Mutating an antibody Fv against eIF3m

The target was eukaryotic translation initiation factor 3 subunit M (eIF3m) from Schizosaccharomyces pombe.

Target sequence: DDEQSFAFLLEAVKMDNSTADEAVRELVQRAVNSPKYFFFDDIVTLPPVQQLEQSTLQLLGILSGGMTDDYVSWVAENHAHCQHQKFDEDAIARKMKLLTIASLATQAPNNTLSYGDVAKSLKIDENEVELWIIDVIRAGLVEGRMSQLTKTLSIHRSSY

Starting Fv, with each chain numbered sequentially: VH: EVTLKESGPALVKPTQTLTLTCTFSGFSLSDRGMVVGWIRQPPGKALEWLANIYWNDDKYYNPSLKNRLTISKDTSKNQVVLTMTNMDPVDTATYYCARIDYGYFDYWGQGTMVTVSS VL: DIQMTQSPSSLSASVGDRVTITCLASQSIYSYLAWYQQKPGKAPKLLIYAASSLQSGVPSRFSGSGSGTDYTLTISSLQPEDFATYYCQQSYSTPRTFGGGTKVEIK

Predicted complex (target, then binder):
């Protein structure tokens, strides 16, 4: 069970600061590639993780607090690093779009996030925005109601 | 309309420091995701990448030249500045600034020829 | 550094000819490759990015193909305005590196 084995690996690395380099790298690889893992503060702060390459630490920082544009800028300089570390660039790009919507939702004035702001931040057509919002809600990162009349998301709760 | 233009001295003596300025319009380095870089081309030879600067002030340098290059930006003036220390006749080239999109140079300035000689 | 080897270094062709230029990378670059056209006295112009994607405003007679280490720029029907030098450039690994160029001359 991939979810159970990931959870055991995360707990093992949390409990033992001297965890072998191979296990730490596997944890990071699985976390960045996973379509279901979103909370990178738990990983970036681990002492054995802090010993990894600077490019990897930059990516983890982006995943813990950045937006899509931060990732696009980073990956443009790090394609070879991603290949060597077996980081799935497309999976991470998708994750960053979801995390970006979650970040925008947390900061939205009057708990209202416009589709236009989402489209601008993700650099996508406005007609694509609702599918991404559905995905971010299904990921459990945001609770809210969409309105096609006003082209907005009314935010009830944001976990990010 | 995106434009870029290089300015700086046409002639530099060996050991001096070259300062080049790229002035651009049609975009801003305050806009998220924007990148400007420098490339040079010695007469009759291939292009050589020098440095990139990102909207978030991240900077990347060609490792073979990293100790000689400094790149900076002035977002309010729409300018990027490259300095290159300890110039040598082999550094004689046309220097270009360019905008970068997805890692590729999509708009280039006209270039400025810099000759290094005594 | 990844070396980019272009061939041929020059060629002569007639208007209407199909022209093929190749670019060999010293290691796999996973289609992170661009092609540029440079006319005498002018800056390079981006033609193809991501190995095969045509830049906006570039005529459809230009196409790019390839994978791994081997990449090709094709001009399907050479026009008089295509007299230029063509360069490939990899964006896979730092430093970004360019091929040595292929000069295309119109007979």
């Amino acid at each position: 069970d991939d979810e159970q084995s990931f959870a055991f690996l995360l707990e093992a690395v949390k409990m033992d600061n001297s965890t072998a380099d191979e296990a730490v790298r596997e944890l990071v690889q699985r976390a960045v590639n996973s379509p279901k893992y979103f909370f990178f503060d738990d990983i970036v702060t681990l002492p054995p993780v802090q010993q990894l390459e600077q490019s990897t630490l930059q990516l983890l920082g982006i995943l813990s607090g950045g937006m899509t544009d931060d990732y696009v800028s980073w990956v443009a300089e790090n394609h070879a690093h991603c290949q060597h570390q077996k980081f799935d660039e497309d999976a991470i790009a998708r994750k960053m779009k979801l995390l970006t919507i979650a970040s925008l939702a947390t900061q939205a004035p009057n708990n209202t996030l416009s589709y236009g702001d989402v489209a601008k931040s993700l650099k996508i057509d406005e007609n694509e925005v609702e599918l991404w919002i559905i995905d971010v809600i299904r990921a459990g990162l945001v609770e809210g109601r969409m309105s096609q009349l006003t082209k907005t998301l009314s935010i009830h709760r944001s976990s990010y | 309309e995106v434009t870029l233009k290089e300015s700086g001295p046409a002639l530099v003596k060996p050991t001096q420091t070259l300062t080049l300025t790229c002035t651009f319009s049609g975009f801003s380095l305050s806009d998220r995701g924007m990148v400007v870089g420098w490339i040079r081309q010695p007469p009759g030879k291939a292009l050589e990448w020098l440095a990139n600067i990102y909207w978030n002030d991240d900077k990347y340098y060609n490792p073979s030249l990293k100790n000689r290059l400094t790149i900076s930006k002035d977002t309010s003036k729409n300018q990027v500045v490259l300095t290159m220390t300890n110039m040598d006749p082999v550094d004689t080239a046309t220097y270009y600034c360019a905008r970068i999109d997805y890692g590729y140079f999509d708009y280039w300035g006209q270039g400025t020829m810099v000759t290094v000689s005594s | 550094d990844i070396q980019m080897t272009q061939s041929p270094s020059s060629l002569s062709a007639s208007v209407g000819d199909r022209v093929t230029i190749t670019c060999l990378a010293s290691q796999s670059i996973y289609s992170y490759l661009a092609w540029y056209q440079q006319k005498p006295g002018k800056a390079p112009k981006l033609l193809i990015y991501a190995a095969s994607s045509l830049q906006s405003g570039v005529p459809s007679r230009f196409s790019g193909s390839g994978s791994g280490t081997d990449y090709t720029l094709t001009i399907s029907s050479l026009q008089p305005e295509d007299f230029a030098t063509y360069y490939c450039q990899q964006s896979y690994s730092t430093p970004r590196t360019f091929g040595g160029g292929t000069k295309v001359e119109i007979k």

All structures and outcomes described here were computed predictions, unverified by experiment.

The first mutant combined VH G33Q, VH Y60K and VL Y30N. In the starting design, our initial reference, VH G33 grazed target D69 and S73, VH Y60 lay against target E77, and VL Y30 rested on target Q83. With these mutations, the Fv was predicted to bind far more loosely, and they were dropped. No reliable pose emerged. Losing the packing of both tyrosines was a plausible cause, as was crowding at the former glycine, but the effects could not be separated.

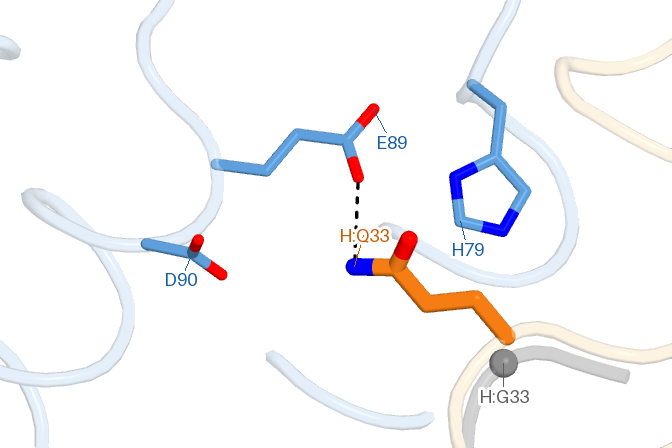
VH G33Q near target H79, E89 and D90, with the reference overlaid on the mutant's pose (old side chain gray, new one orange, target residues blue). Dashes in these pictures mark polar contacts in a single prediction; the text goes by what most predictions agree on, which may be fewer bonds.

VL R96G removed a CDR-L3 arginine that formed a salt bridge with target E77 and a hydrogen bond to the backbone of target A76. As far as predicted binding went, this was severely detrimental, and the arginine stayed. The mutant could not be placed on the target with confidence. Glycine offered neither the charge nor the reach for those interactions, which suggested that the arginine was an anchor, although added loop flexibility may also have mattered.

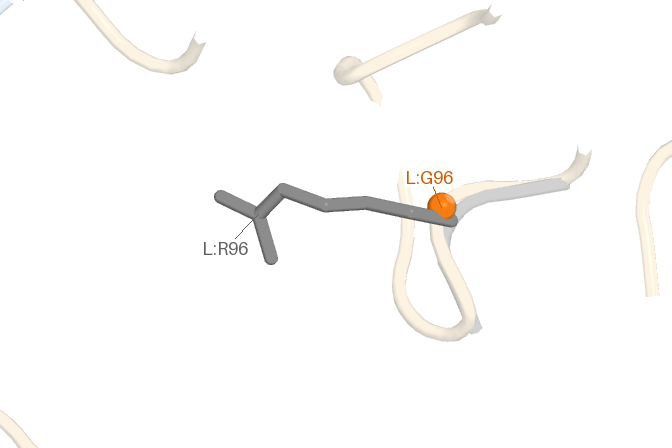
VL R96G, with the reference overlaid on the mutant's pose.

VH M34V, V35A and I100M changed residues in CDR-H1 and CDR-H3 that had no consistent contact with the target. The mutations probably left the Fv binding more tightly, according to the prediction, and this mutant became the reference. VH V34 and A35 still stayed clear of the target, while VH M100 just reached target E77. So small a contact hardly explained the gain; the loops may have settled better against the rest of the domain.

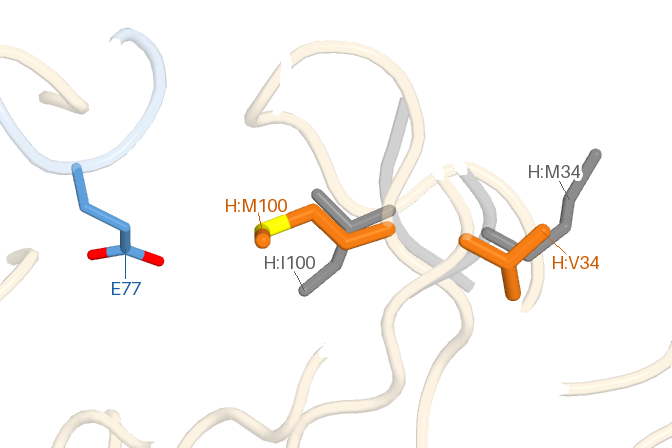
VH I100M and M34V, with target E77.

VH Y54N and Y102K came next. VH Y54 sat against target S73 and E77 and hydrogen-bonded to the latter, while VH Y102 covered target V72. The modeling suggested that the pair greatly loosened binding relative to the reference, so neither was kept. There was no trustworthy pose to inspect. Asparagine was probably too short to replace the ring and its hydroxyl, and a charged lysine may have suited the valine poorly, but either could have dominated.

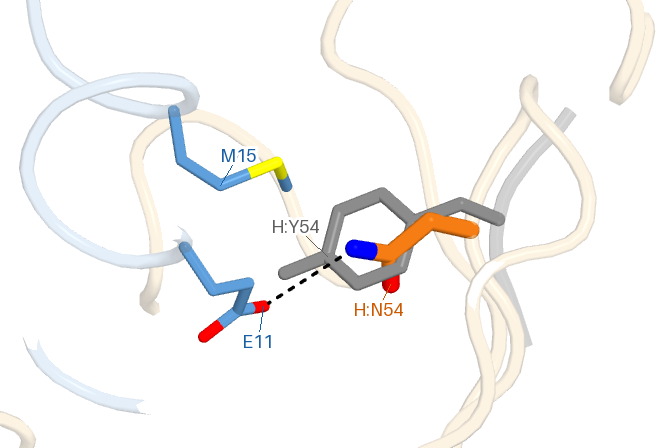
VH Y54N near target E11 and M15, with the reference overlaid on the mutant's pose.

The reversion VH M100I was then paired with VH G103A. The methionine had brushed target E77, and the glycine target A76. For this pair, the prediction was looser binding, and the reference stood. VH I100 lost touch with the target, whereas VH A103 packed against target A76. Closer contact thus did not guarantee a better design. The new methyl group may have crowded the helix or strained CDR-H3, although the reversion could have contributed.

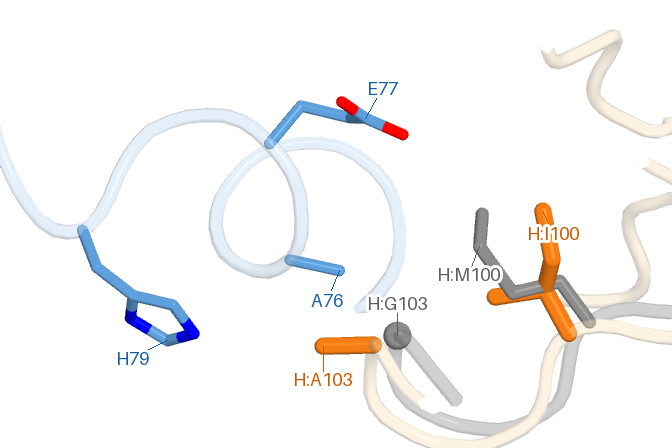
VH G103A and M100I, with target A76, E77 and H79.

VH M100I was tried again, now with VH D58E in CDR-H2. The aspartate had no stable partner on the target, and the methionine had only its light touch on target E77. In terms of predicted binding, the combination was slightly beneficial, and it became the reference. VH I100 again made no lasting contact, but VH E58 just reached target Q58, presumably thanks to its extra methylene. That the reversion was tolerated here made VH G103A the likelier liability in the preceding mutant.

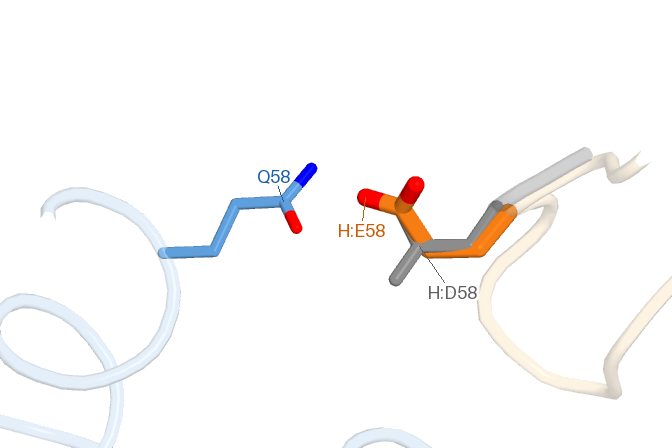
VH D58E, with target Q58.

VL S28D put a negative charge at a CDR-L1 position that did not steadily engage the target. It probably left the Fv binding less tightly, going by the model, and was discarded. The aspartate found no partner either, but across the interface VH W55 traded its hydrogen bond to target S73 for simple packing. The charge may have been unwelcome near an acidic target and nudged the whole Fv, though no local contact accounted for the result.

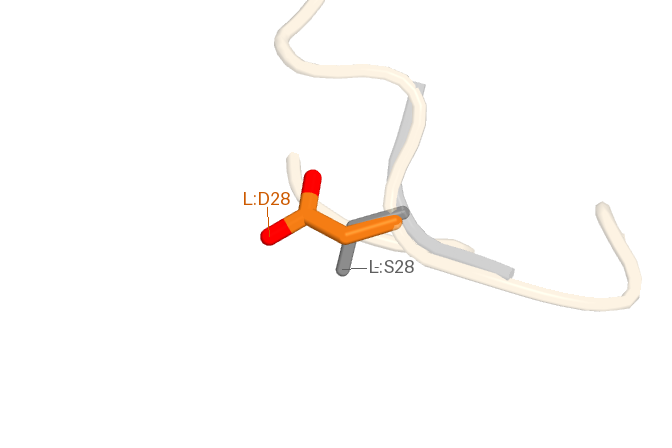
VL S28D in close-up.

Another mutant combined VH E58D, I100L and Y102M. VH E58 had grazed target Q58, VH I100 had no regular contact, and VH Y102 lay on target V72. The modeled complex suggested essentially unchanged binding, and the reference was retained. VH D58 fell short of the target, VH L100 brushed target E77, and VH M102 preserved the packing on target V72. A nonaromatic hydrophobic side chain seemed adequate there, although small gains and losses might have canceled.

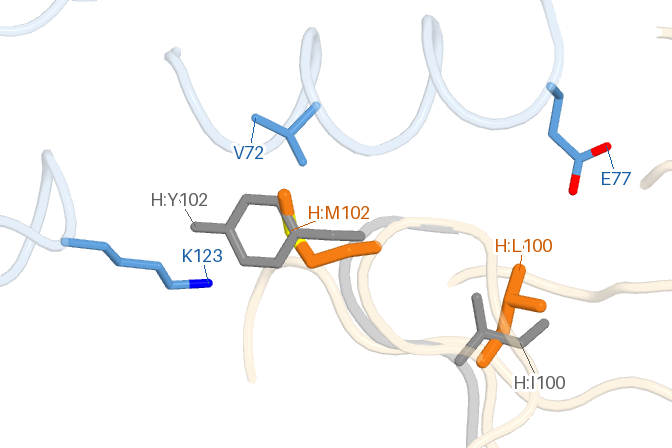
VH Y102M and I100L, with target V72, E77 and K123.

VH I100L was also tested with VH F105M and VL T94I. Of the old residues, only VL T94 had a contact, a marginal one with target E77. This mutant was predicted to bind much like the reference and was not carried forward. VH L100 and VL I94 both skimmed target E77, VH M105 stayed out of contact, and VL R96 lost its hydrogen bond to the target A76 backbone. Unless something compensated, that bond appeared less important than the arginine's salt bridge.

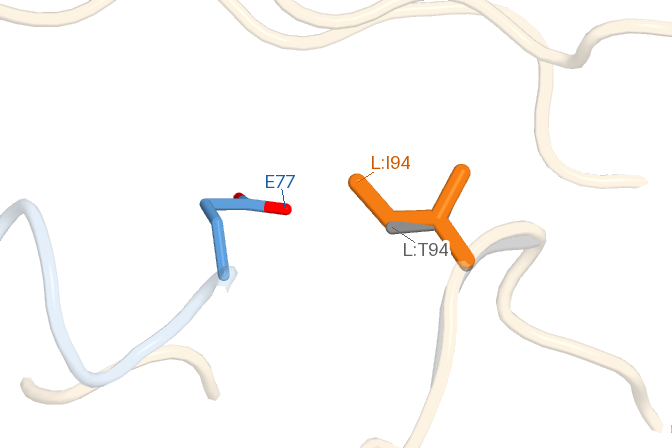
VL T94I, with target E77.

VL S93D replaced a CDR-L3 serine that lightly touched target A80. As far as computed binding went, it was about neutral, and the serine stayed. The aspartate packed more fully on target A80, and VH R32 picked up contact with target M67. These additions apparently counted for little, or were offset by the cost of bringing a carboxylate up to a nonpolar side chain.

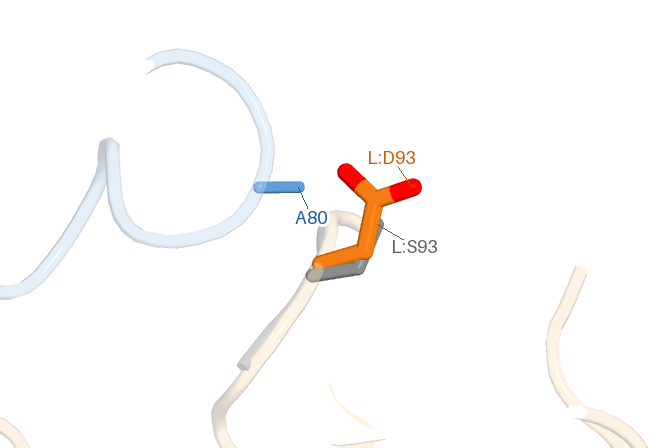
VL S93D, with target A80.

A broader mutant combined VH I100L, Y102L and Y107V with VL S93A and T94I. VH I100 and Y107 had no persistent contacts, VH Y102 rested on target V72, and VL S93 and T94 grazed target A80 and E77, respectively. Together the mutations probably left predicted binding slightly tighter, and this became the reference. VH L100 now brushed target E77, VH L102 lightly touched target V72 and A76, and both VL positions kept their marginal contacts. Aliphatic side chains may have fitted these spots a little better, but the contacts gave no clear reason, and no single mutation could be credited.

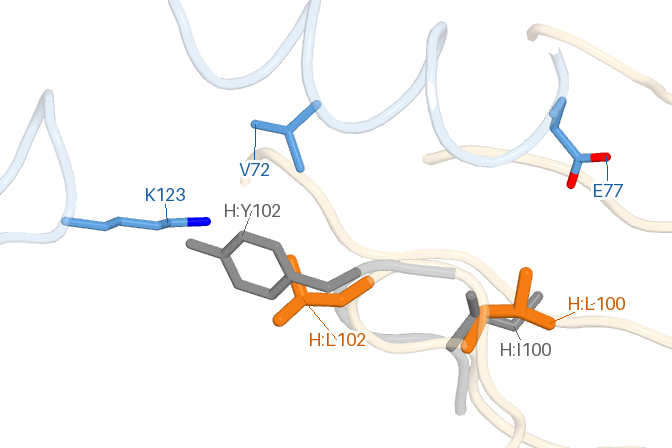
VH Y102L and I100L, with target V72, E77 and K123.

VH L100E and L102I were then combined with VL Y92N. VH L100 had skimmed target E77, and VH L102 target V72 and A76. VL Y92 lay across target H79, A80 and Q83, sharing a backbone-to-backbone hydrogen bond with that alanine. The modeling suggested much looser binding than the reference, and the mutant was rejected. Its pose was too uncertain to read. A glutamate beside target E77 would be expected to repel it, and asparagine could hardly cover the tyrosine's patch of helix, but none of the mutations was isolated.

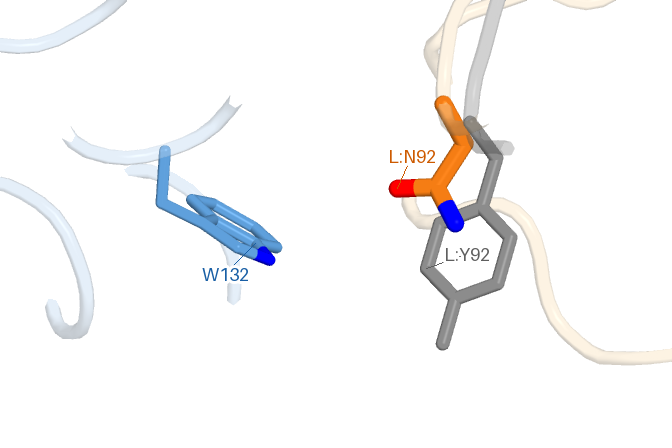
VL Y92N near target W132, with the reference overlaid on the mutant's pose.

VH Y60K was tried alone, replacing the ring that leaned on target E77. Here the prediction was looser binding, so the tyrosine was kept. The lysine still packed against target E77 but formed no salt bridge, and VH E58 lost the hydrogen bond it had by then acquired with target Q58. The ring probably provided a better surface and helped position that neighbor. The loss was smaller than in the first mutant, hinting that VH G33Q or VL Y30N had also hurt, although the backgrounds differed.

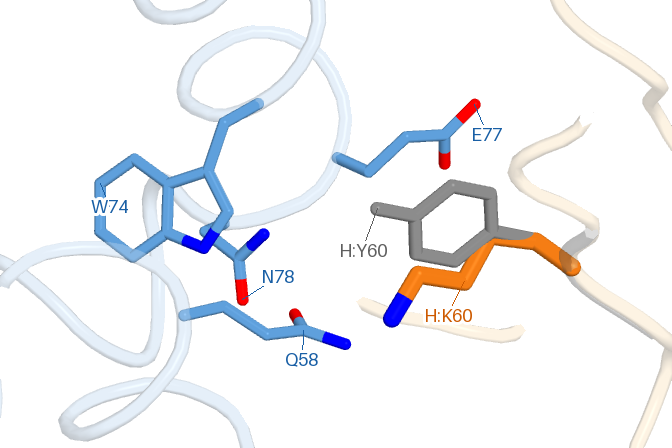
VH Y60K, with target Q58, W74, E77 and N78.

VH E58M was combined with the reversions VH V107Y and VL A93S. VH E58 had hydrogen-bonded to target Q58, VH V107 had no steady partner, and VL A93 grazed target A80. For predicted binding, the set was roughly neutral, and the reference stood. VH M58 packed on target S73 and W74, while contacts at the reverted positions were unchanged. Hydrogen bonds also appeared from VH N56 to target D70 and from VL Y30 to target Q83. The new interactions may simply have balanced the lost one.

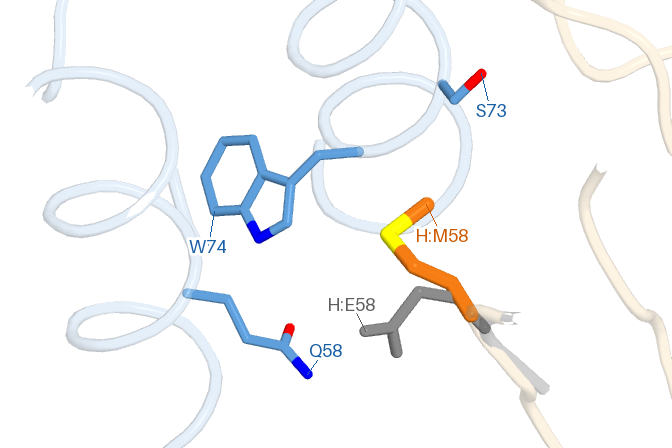
VH E58M, with target Q58, S73 and W74.

The best design overall carried VH M34V, V35A, D58E, I100L, Y102L and Y107V, with VL S93A and T94I. It had a confidently modeled interface and was predicted to bind far better than the starting Fv.

Final Fv: VH: EVTLKESGPALVKPTQTLTLTCTFSGFSLSDRGVAVGWIRQPPGKALEWLANIYWNDEKYYNPSLKNRLTISKDTSKNQVVLTMTNMDPVDTATYYCARLDLGYFDVWGQGTMVTVSS VL: DIQMTQSPSSLSASVGDRVTITCLASQSIYSYLAWYQQKPGKAPKLLIYAASSLQSGVPSRFSGSGSGTDYTLTISSLQPEDFATYYCQQSYAIPRTFGGGTKVEIK

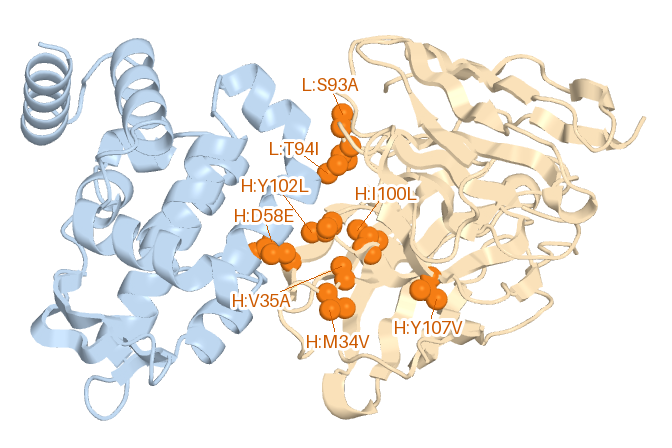
The whole final complex, with the target pale blue, the Fv pale orange and side chains that differ from the start as orange spheres.

Taken together, the predictions favored preserving the main contacts with this acidic, mostly helical site and refining their surroundings. Target E77 was the focus, held by a salt bridge from VL R96, hydrogen bonds from VH N52 and Y54, and the rings of VH Y54 and Y60. Single mutations supported arginine at VL 96 and tyrosine at VH 60 most directly. On one side, VH R32 paired with target D69 and D70, which VH W55 also covered. On the other, VL Y30, Y32 and Y92 supplied aromatic surface for target H79, A80 and Q83. Of these, VH R32, N52 and W55 and VL Y32 were never mutated, so their importance rested on contacts alone.

Around that core, the predictions favored smaller residues at VH 34 and 35, a side chain long enough to reach the target at VH 58, and hydrophobic residues at VH 100 and 102, all on evidence from combined mutations. They argued against removing the VL 96 arginine, exchanging interface tyrosines for asparagine or lysine, and adding an acid at VL 28. Less certainly, they also disfavored an acid at VH 100 and enlarging VH G103.